# Side-chain swaps in a nanobody against a Chloroflexia ABM domain protein

Target, an ABM domain-containing protein from a Chloroflexia bacterium: MAVAFVRDIPGVAPEVYDAIVAQMGLDEEPPVGLIVHAAGSFGENTWREIEVWDSREAWETFYRDRIVPAVVRVLVESVLDGPPPPEPEYMDVHDLIQ

Starting nanobody: QVQLQESGGGLVQPGGSLRLSCAASGSVSRVLDAGWYRQDPGKGRELVALIRILMSIEYAGSVKGRFTISRDNAKNTVYLEMSSLKPEDTAVYYCNAMVDLRDGGLEDFWGQGTQVTVSS

Folding the sequences together gives this model.
């Protein structure tokens, strides 16, 4: 079952996000199971990501195998010392129109 | 070589509290995502709490509101504060952590487990 969720990450600047994404090499190795990814600044100090994936497992695999290593290479101290992000609420996707 | 060492388990009365610790030692640059799991004899390991660097903390429904996971990055240590303990919480508790190795690379490790027994 496809899943959708929102992630709100405090204290992430757009250039920090861009560096993390560049580290992942998505052109050479596209994300497996990604349906929709949208990301941008939200409010005064929050980075918002909107995610739709083929499954929660596909998202968690990508998070663990691709996102975490990229963050480690780019921005360990500021991310690790910041407040934890809010708990995501996973939604089963009933209808998806592209 | 990396080792995860759990501590803080023991025997406690219903309604009591315990604090578990999981300290990473050896060729550790840092601890990243980490979690606590528990296991009854003859069953698989059940997620209790998960703390991640870019995702929110997750708790099993049965412990939400009673348990708190936290971390001390300077000590490469993850904690589980357990309160309002019930006999159903009796289990061996295992720490799992993704570790950034000093020589480079990311690997998962498990601790050897610590027994928590809630009994009158």
């Amino acid at each position: 079952m496809a899943v959708a969720f929102v992630r709100d990450i405090p204290g992430v600047a757009p250039e920090v996000y861009d560096a993390i994404v560049a580290q992942m090499g998505l052109d050479e190795e596209p994300p497996v199971g990604l349906i929709v990814h949208a990301a941008g600044s939200f409010g005064e100090n929050t980075w918002r990501e909107i995610e739709v994936w083929d499954s929660r497992e596909a998202w968690e695999t990508f998070y663990r195998d691709r996102i975490v290593p990229a963050v480690v290479r780019v921005l360990v101290e500021s991310v690790l010392d910041g407040p934890p992000p809010p708990e995501p609420e996973y939604m089963d996707v009933h209808d998806l129109i592209q | 070589q990396v080792q995860l060492q759990e501590s803080g388990g023991g025997l406690v009365q219903p309604g009591g509290s315990l604090r578990l610790s999981c300290a990473a030692s050896g060729s550790v640059s840092r601890v990243l995502d980490a979690g606590w799991y528990r296991q009854d004899p003859g069953k698989g390991r059940e997620l209790v709490a998960l703390i991640r660097i870019l995702m929110s903390i997750e708790y099993a429904g049965s412990v939400k509101g009673r348990f708190t996971i936290s971390r001390d990055n300077a000590k490469n240590t993850v904690y589980l504060e357990m309160s309002s303990l019930k006999p159903e919480d009796t289990a061996v508790y295992y720490c799992n952590a993704m570790v950034d190795l000093r020589d480079g690379g990311l690997e998962d490790f498990w601790g050897q487990g610590t027994q928590v027994t809630v009994s009158s």

The site on the target has a helical part, which includes Trp59, Glu60, Tyr63, Arg64, Val68, Pro69, Val71, Val72, Val79, Leu80 and Asp81. It also takes in Arg7 and Ile9 on a strand, Leu75 in a loop, and the loop from Pro84 to Pro88. Residues are numbered sequentially along each chain, not by an antibody scheme.

The structures and binding effects described here may be plausible, but all are computed and none is measured. Each mutant is made from the best design so far and compared with it. At first that is the starting nanobody, which cannot be placed on the target with confidence.

## 1. Arg30→Ile

Swapping the nanobody's Arg30, in CDR1, for isoleucine is predicted to impair binding. A long, charged side chain gives way to a short, branched hydrocarbon. Neither version has a reliable pose, so no contact can explain the loss, and the starting design stays.

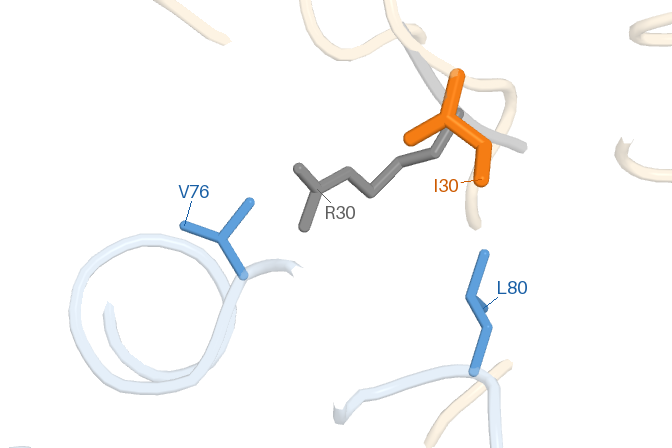
Arg30→Ile with the target's Val76 and Leu80; in the close-ups, the old side chain is gray, the new one orange and target residues blue. In every panel, a dashed line is a polar contact in that particular model; the description keeps to bonds found in a majority of the models.

## 2. Arg30→Leu

Leucine at the same position is predicted to leave binding about the same. The pose remains uncertain, and the swap is not kept. Leucine removes the charge just as isoleucine does, so charge alone seems not to explain the previous result. Isoleucine's branch next to the backbone may be harder to accommodate.

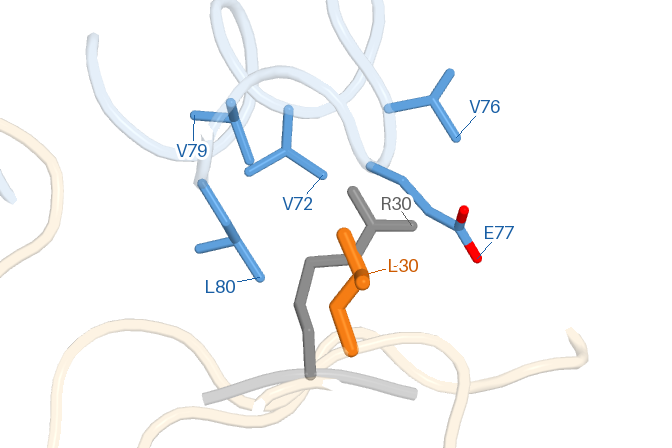
Arg30→Leu with the target's Val72, Val76, Glu77, Val79 and Leu80.

## 3. Leu106→Met

In CDR3, replacing Leu106 with methionine makes little difference to predicted binding. The two side chains are nonpolar and similar in size, which may be why the exchange is neutral. This mutant also lacks a dependable pose, and leucine stays.

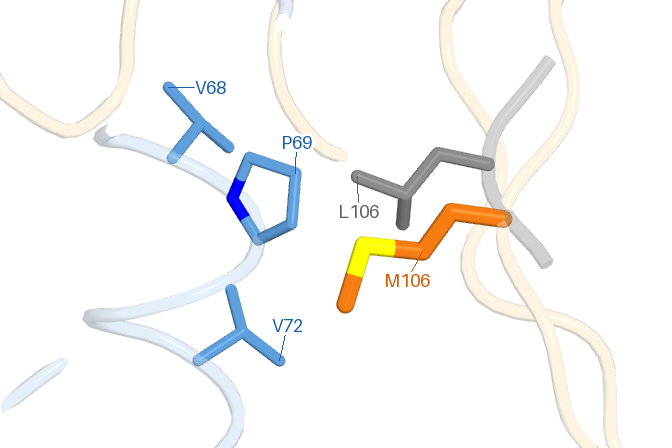
Leu106→Met with the target's Val68, Pro69 and Val72.

## 4. Leu106→Arg

Arginine in place of Leu106 is predicted to impair binding. With the nanobody still not reliably placed, there are no contacts to compare. Taken with the methionine mutant, the result hints that this position prefers an uncharged, oily side chain. The swap is dropped.

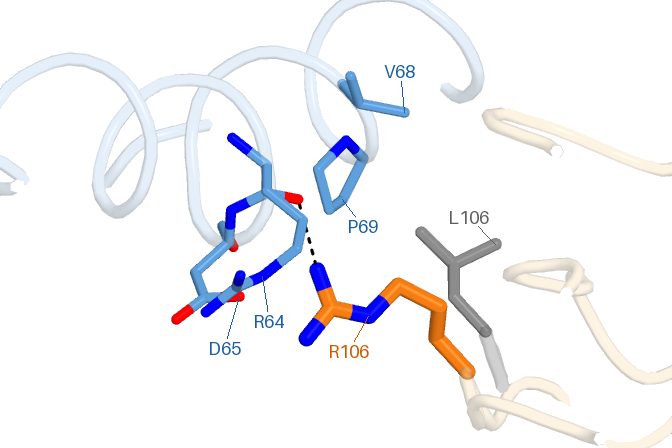
Leu106→Arg with the target's Arg64, Asp65, Val68 and Pro69.

## 5. Leu32→Pro

The CDR1 swap Leu32→Pro is predicted to improve binding greatly. For the first time the nanobody takes a well-defined position, with Pro32 resting against the target's Val68 and Val72. These valines lie one helical turn apart and offer a nonpolar surface suited to proline's ring.

Leucine is nonpolar too, so that property is unlikely to be the whole reason. Proline is more compact and restricts the backbone, and it may hold CDR1 in a shape that fits the helix. This mutant becomes the best design so far.

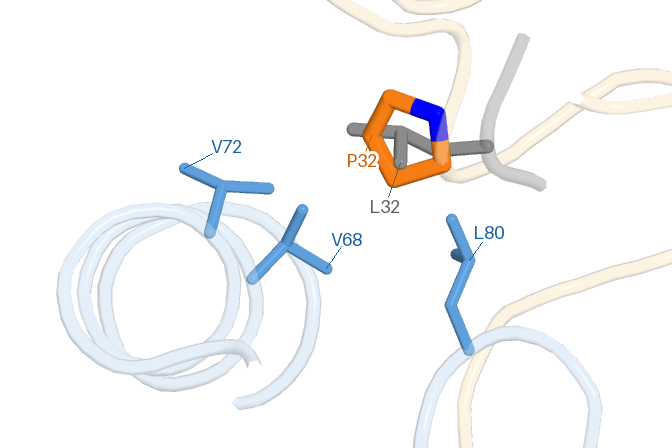
Leu32→Pro with the target's Val68, Val72 and Leu80.

## 6. Leu54→Trp

Putting tryptophan at position 54, in CDR2, is predicted to impair binding severely. Leu54 lies against the target's Val71 and Val79 and makes a backbone hydrogen bond to its Arg7. With tryptophan, the nanobody no longer has a reliable pose. The double ring is probably too bulky for the space that leucine occupies, so leucine is retained.

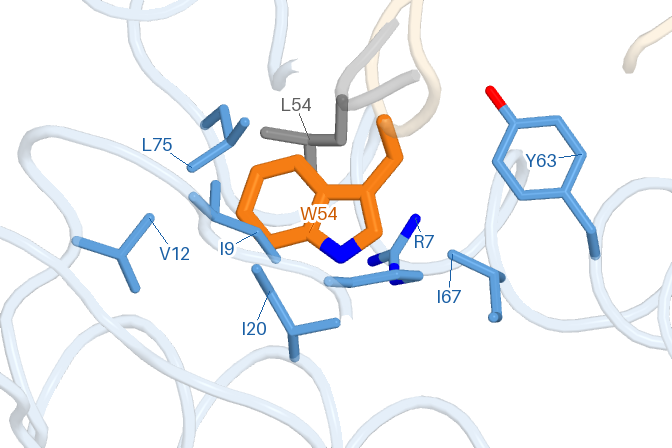
Leu54→Trp with the target's Arg7, Ile9, Tyr63, Ile67 and Leu75 among the residues drawn.

## 7. Asp33→Leu

Changing Asp33 of CDR1 to leucine has almost no effect on predicted binding. The aspartate both hydrogen-bonds to the target's Tyr63 and packs against it, whereas leucine keeps only the packing. Either the bond contributes little or nonpolar contact makes up for it. A hydrogen bond at an interface replaces bonds to water, so its net value can be small. Asp33 stays.

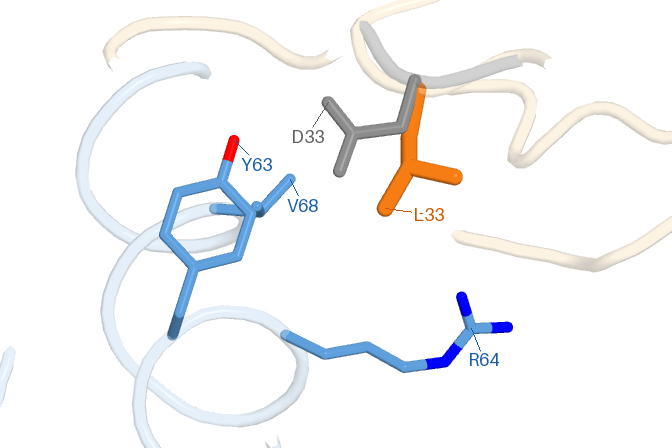
Asp33→Leu with the target's Tyr63, Arg64 and Val68.

## 8. Leu54→Gly

A glycine at position 54 is predicted to impair binding sharply. Nothing is left of the side chain that met the target's Val71 and Val79, and the pose becomes uncertain. Glycine could in principle keep the backbone bond to the target's Arg7, but it also loosens the loop. Since both a larger and a smaller residue do badly, the position appears to need a nonpolar group of about leucine's size. The mutant is discarded.

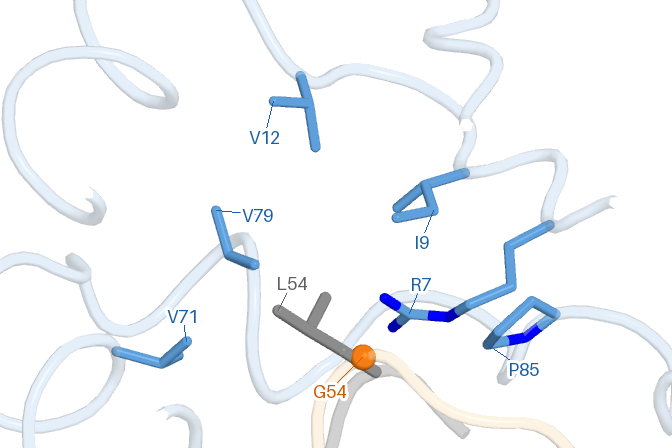
Leu54→Gly with the target's Arg7, Ile9, Val12, Val71, Val79 and Pro85.

## 9. Leu106→Gln

The Leu106→Gln mutant is predicted to impair binding by a wide margin. In the best design so far, the nanobody's Leu106 covers the target's Val68 and Pro69. With glutamine, no pose can be trusted.

An amide pressed against these hydrocarbon side chains would probably shed water without finding new hydrogen-bond partners. That reading agrees with the mutants of the starting design, where methionine is tolerated and arginine is not. Leu106 remains.

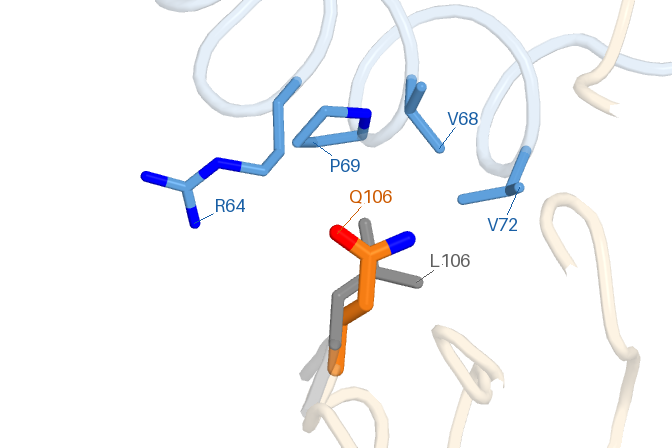
Leu106→Gln, laid onto the earlier design's pose, with the target's Arg64, Val68, Pro69 and Val72.

## 10. Met98→Trp

Exchanging Met98 of CDR3 for tryptophan is predicted to improve binding. Both side chains contact the target's Arg64 and Val68, so the gain does not come from new partners. A broad, rigid indole may cover the same surface more fully than a flexible methionine, and aromatic rings often lie favorably along an arginine side chain. Trp98 joins Pro32 in the best design so far.

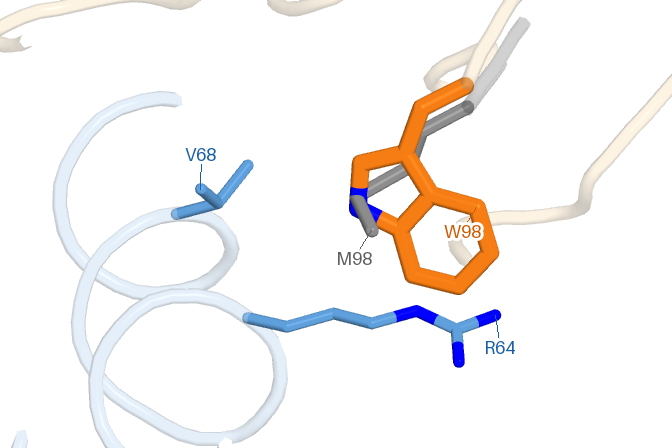
Met98→Trp with the target's Arg64 and Val68.

## 11. Ile53→Met

Methionine in place of Ile53, in CDR2, is predicted to impair binding heavily. Isoleucine makes a backbone hydrogen bond to the target's Tyr63 and packs against its Val79 and Leu80. Methionine keeps the bond and the Leu80 contact but trades Val79 for Val68 and Val71.

Other contacts shift as well. The nanobody's Arg30 now touches the target's Val72 and hydrogen-bonds to its backbone, and Leu54 gains a backbone bond to the target's Tyr63. Meanwhile, the nanobody's Ile57 leaves the target's Pro84. These changes do not readily explain so large a loss, though the stiffer, branched isoleucine may seat CDR2 better. Added contacts need not mean a better design, and Ile53 stays.

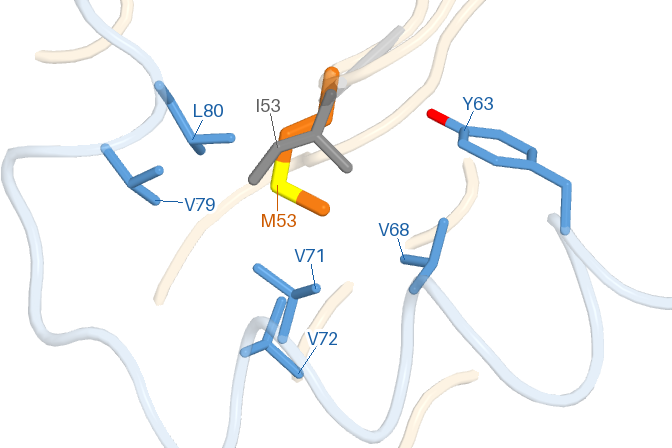
Ile53→Met with the target's Tyr63, Val68, Val71, Val72, Val79 and Leu80.

## 12. Arg52→Phe

The CDR2 swap Arg52→Phe is predicted to impair binding greatly. Arg52 lies against the target's Tyr63, and the mutant cannot be positioned with confidence. Although two aromatic rings can pack well together, phenylalanine lacks arginine's reach, flexibility and positive charge, any of which might matter beside this tyrosine. The swap is not carried forward.

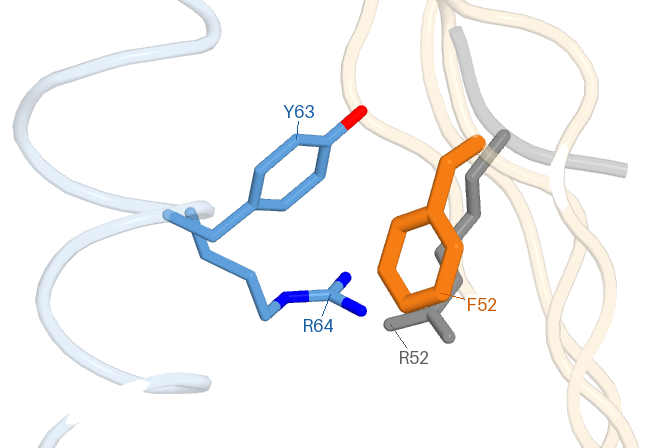
Arg52→Phe with the target's Tyr63 and Arg64.

## 13. Ile57→Gly

Reducing Ile57 of CDR2 to glycine is predicted to impair binding severely. Isoleucine packs against the target's Pro84, while glycine only grazes its Glu87. Elsewhere, the nanobody's Ile53 gains contact with the target's Val68, and Leu54 gains packing and a backbone hydrogen bond with the target's Tyr63. The nanobody's Trp98, however, loses its contact with Val68.

A likely reading is that Ile57 braces CDR2 against the target's proline-rich loop, and that the interface settles less well without it. Isoleucine is kept.

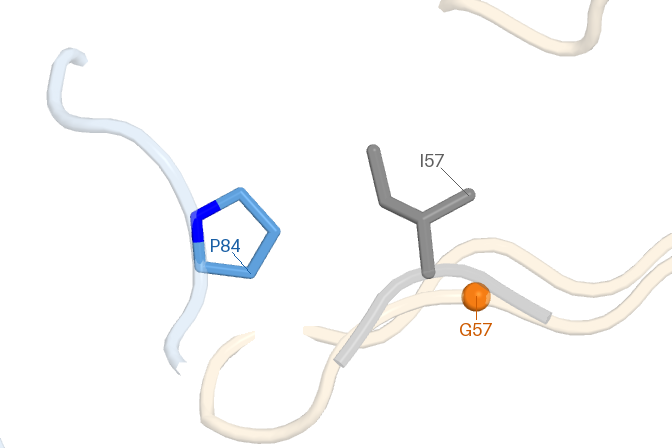
Ile57→Gly with the target's Pro84.

## 14. Pro32→Glu

With glutamate replacing Pro32, the change is predicted to impair binding drastically. Proline's contact with the target's Val68 and Val72 gives way to an uncertain pose. The swap frees the backbone and brings a negative charge to a nonpolar patch, and both may be costly. Of the three residues tried here, only proline gives a well-defined complex, and it stays.

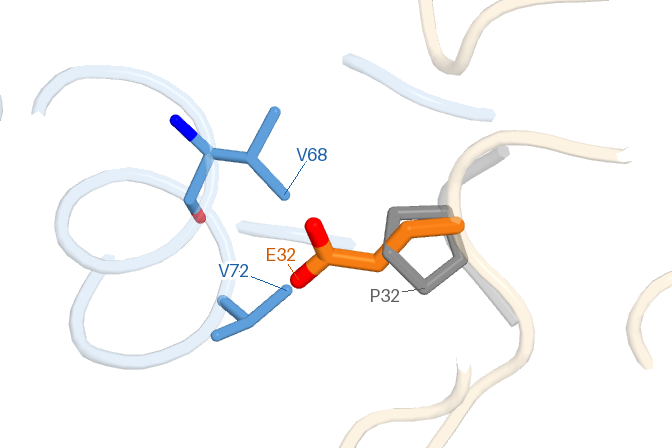
Pro32→Glu, laid onto the earlier design's pose, with the target's Val68 and Val72.

## 15. Arg52→Tyr

Tyrosine at position 52 is predicted to impair binding strongly. As with phenylalanine, the arginine that lay against the target's Tyr63 is gone and no reliable pose remains. Adding a hydroxyl does not rescue the ring, which suggests that the position needs arginine's shape or charge more than a polar tip. Arg52 is retained.

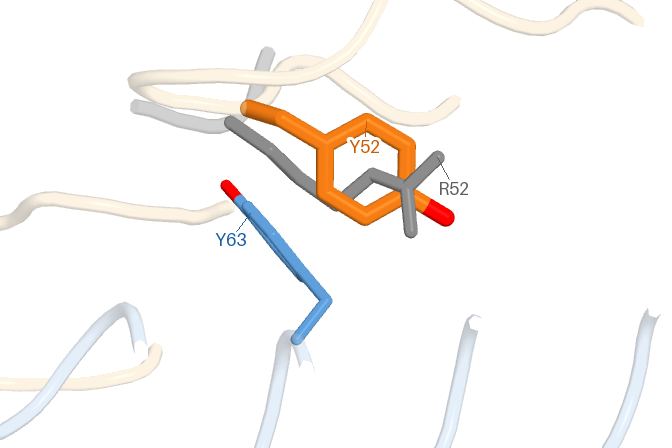
Arg52→Tyr with the target's Tyr63.

## 16. Ser56→Pro

In CDR2, turning Ser56 into proline is predicted to improve binding. Serine touches the target's Glu87, and proline keeps that contact while adding one with Pro86. Its ring offers a nonpolar face to the target's proline-rich loop and may also stiffen CDR2 in a favorable shape. The swap is kept.

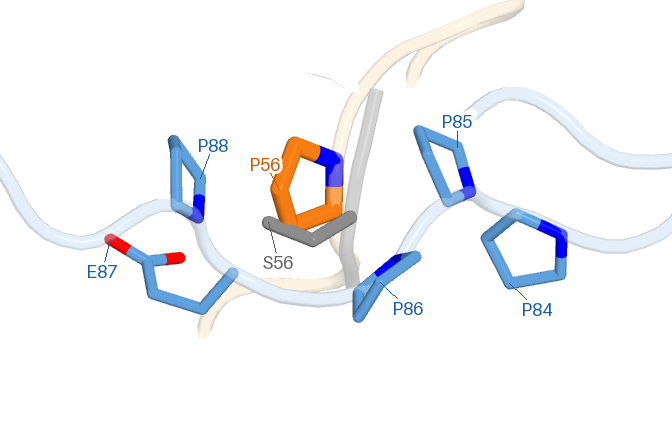
Ser56→Pro with the target's Pro84, Pro85, Pro86, Glu87 and Pro88.

## The resulting design

The best design overall carries Leu32→Pro/Ser56→Pro/Met98→Trp. It is predicted to bind far better than the starting nanobody, and its interface is modelled with confidence.

Final nanobody: QVQLQESGGGLVQPGGSLRLSCAASGSVSRVPDAGWYRQDPGKGRELVALIRILMPIEYAGSVKGRFTISRDNAKNTVYLEMSSLKPEDTAVYYCNAWVDLRDGGLEDFWGQGTQVTVSS

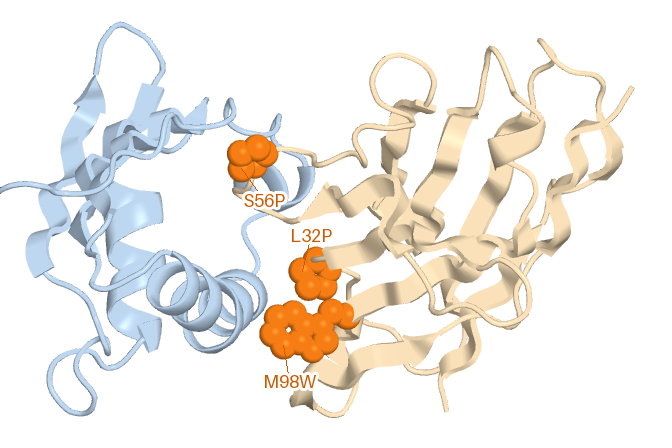
The whole final complex, with the target pale blue, the nanobody pale orange and the side chains that differ from the start as orange spheres.

## What this target wants from a binder

The predictions favor well-fitted nonpolar contact along the target's helical surface. The binder's Pro32 covers the target's Val68 and Val72, Trp98 lies against Arg64 and Val68, and Leu106 meets Val68 and Pro69. The preferred side chains are proline at 32, a large aromatic at 98 and a medium-sized hydrophobic one at 106.

In CDR2, the predictions favor isoleucine at 53, against the target's Val79 and Leu80, and leucine at 54, against Val79. These two also make backbone hydrogen bonds to the target's Tyr63 and Arg7, respectively. The binder's Pro56 and Ile57 extend the interface onto the target's proline-rich loop. Arginine is favored at 52, where in the final model it packs against the target's Tyr63 and forms a salt bridge with its Glu60. Position 33 is more tolerant, accepting aspartate or leucine.

Some features of the final model go untested. The binder's Met55 contacts the target's Trp59 and Tyr63, its framework Asn73 hydrogen-bonds to the target's Asp81 and Leu80 backbone, and its Glu58 sits near the like charge of the target's Glu60.

The predictions argue against glutamate at 32, polar or charged residues at 106, aromatic rings at 52, methionine at 53, tryptophan at 54 and glycine at 54 or 57. Isoleucine at 30 is also disfavored, though on evidence from a design without a reliable pose. Across the site, they favor side chains matched in size and shape to their patch of target over a general increase in hydrophobicity.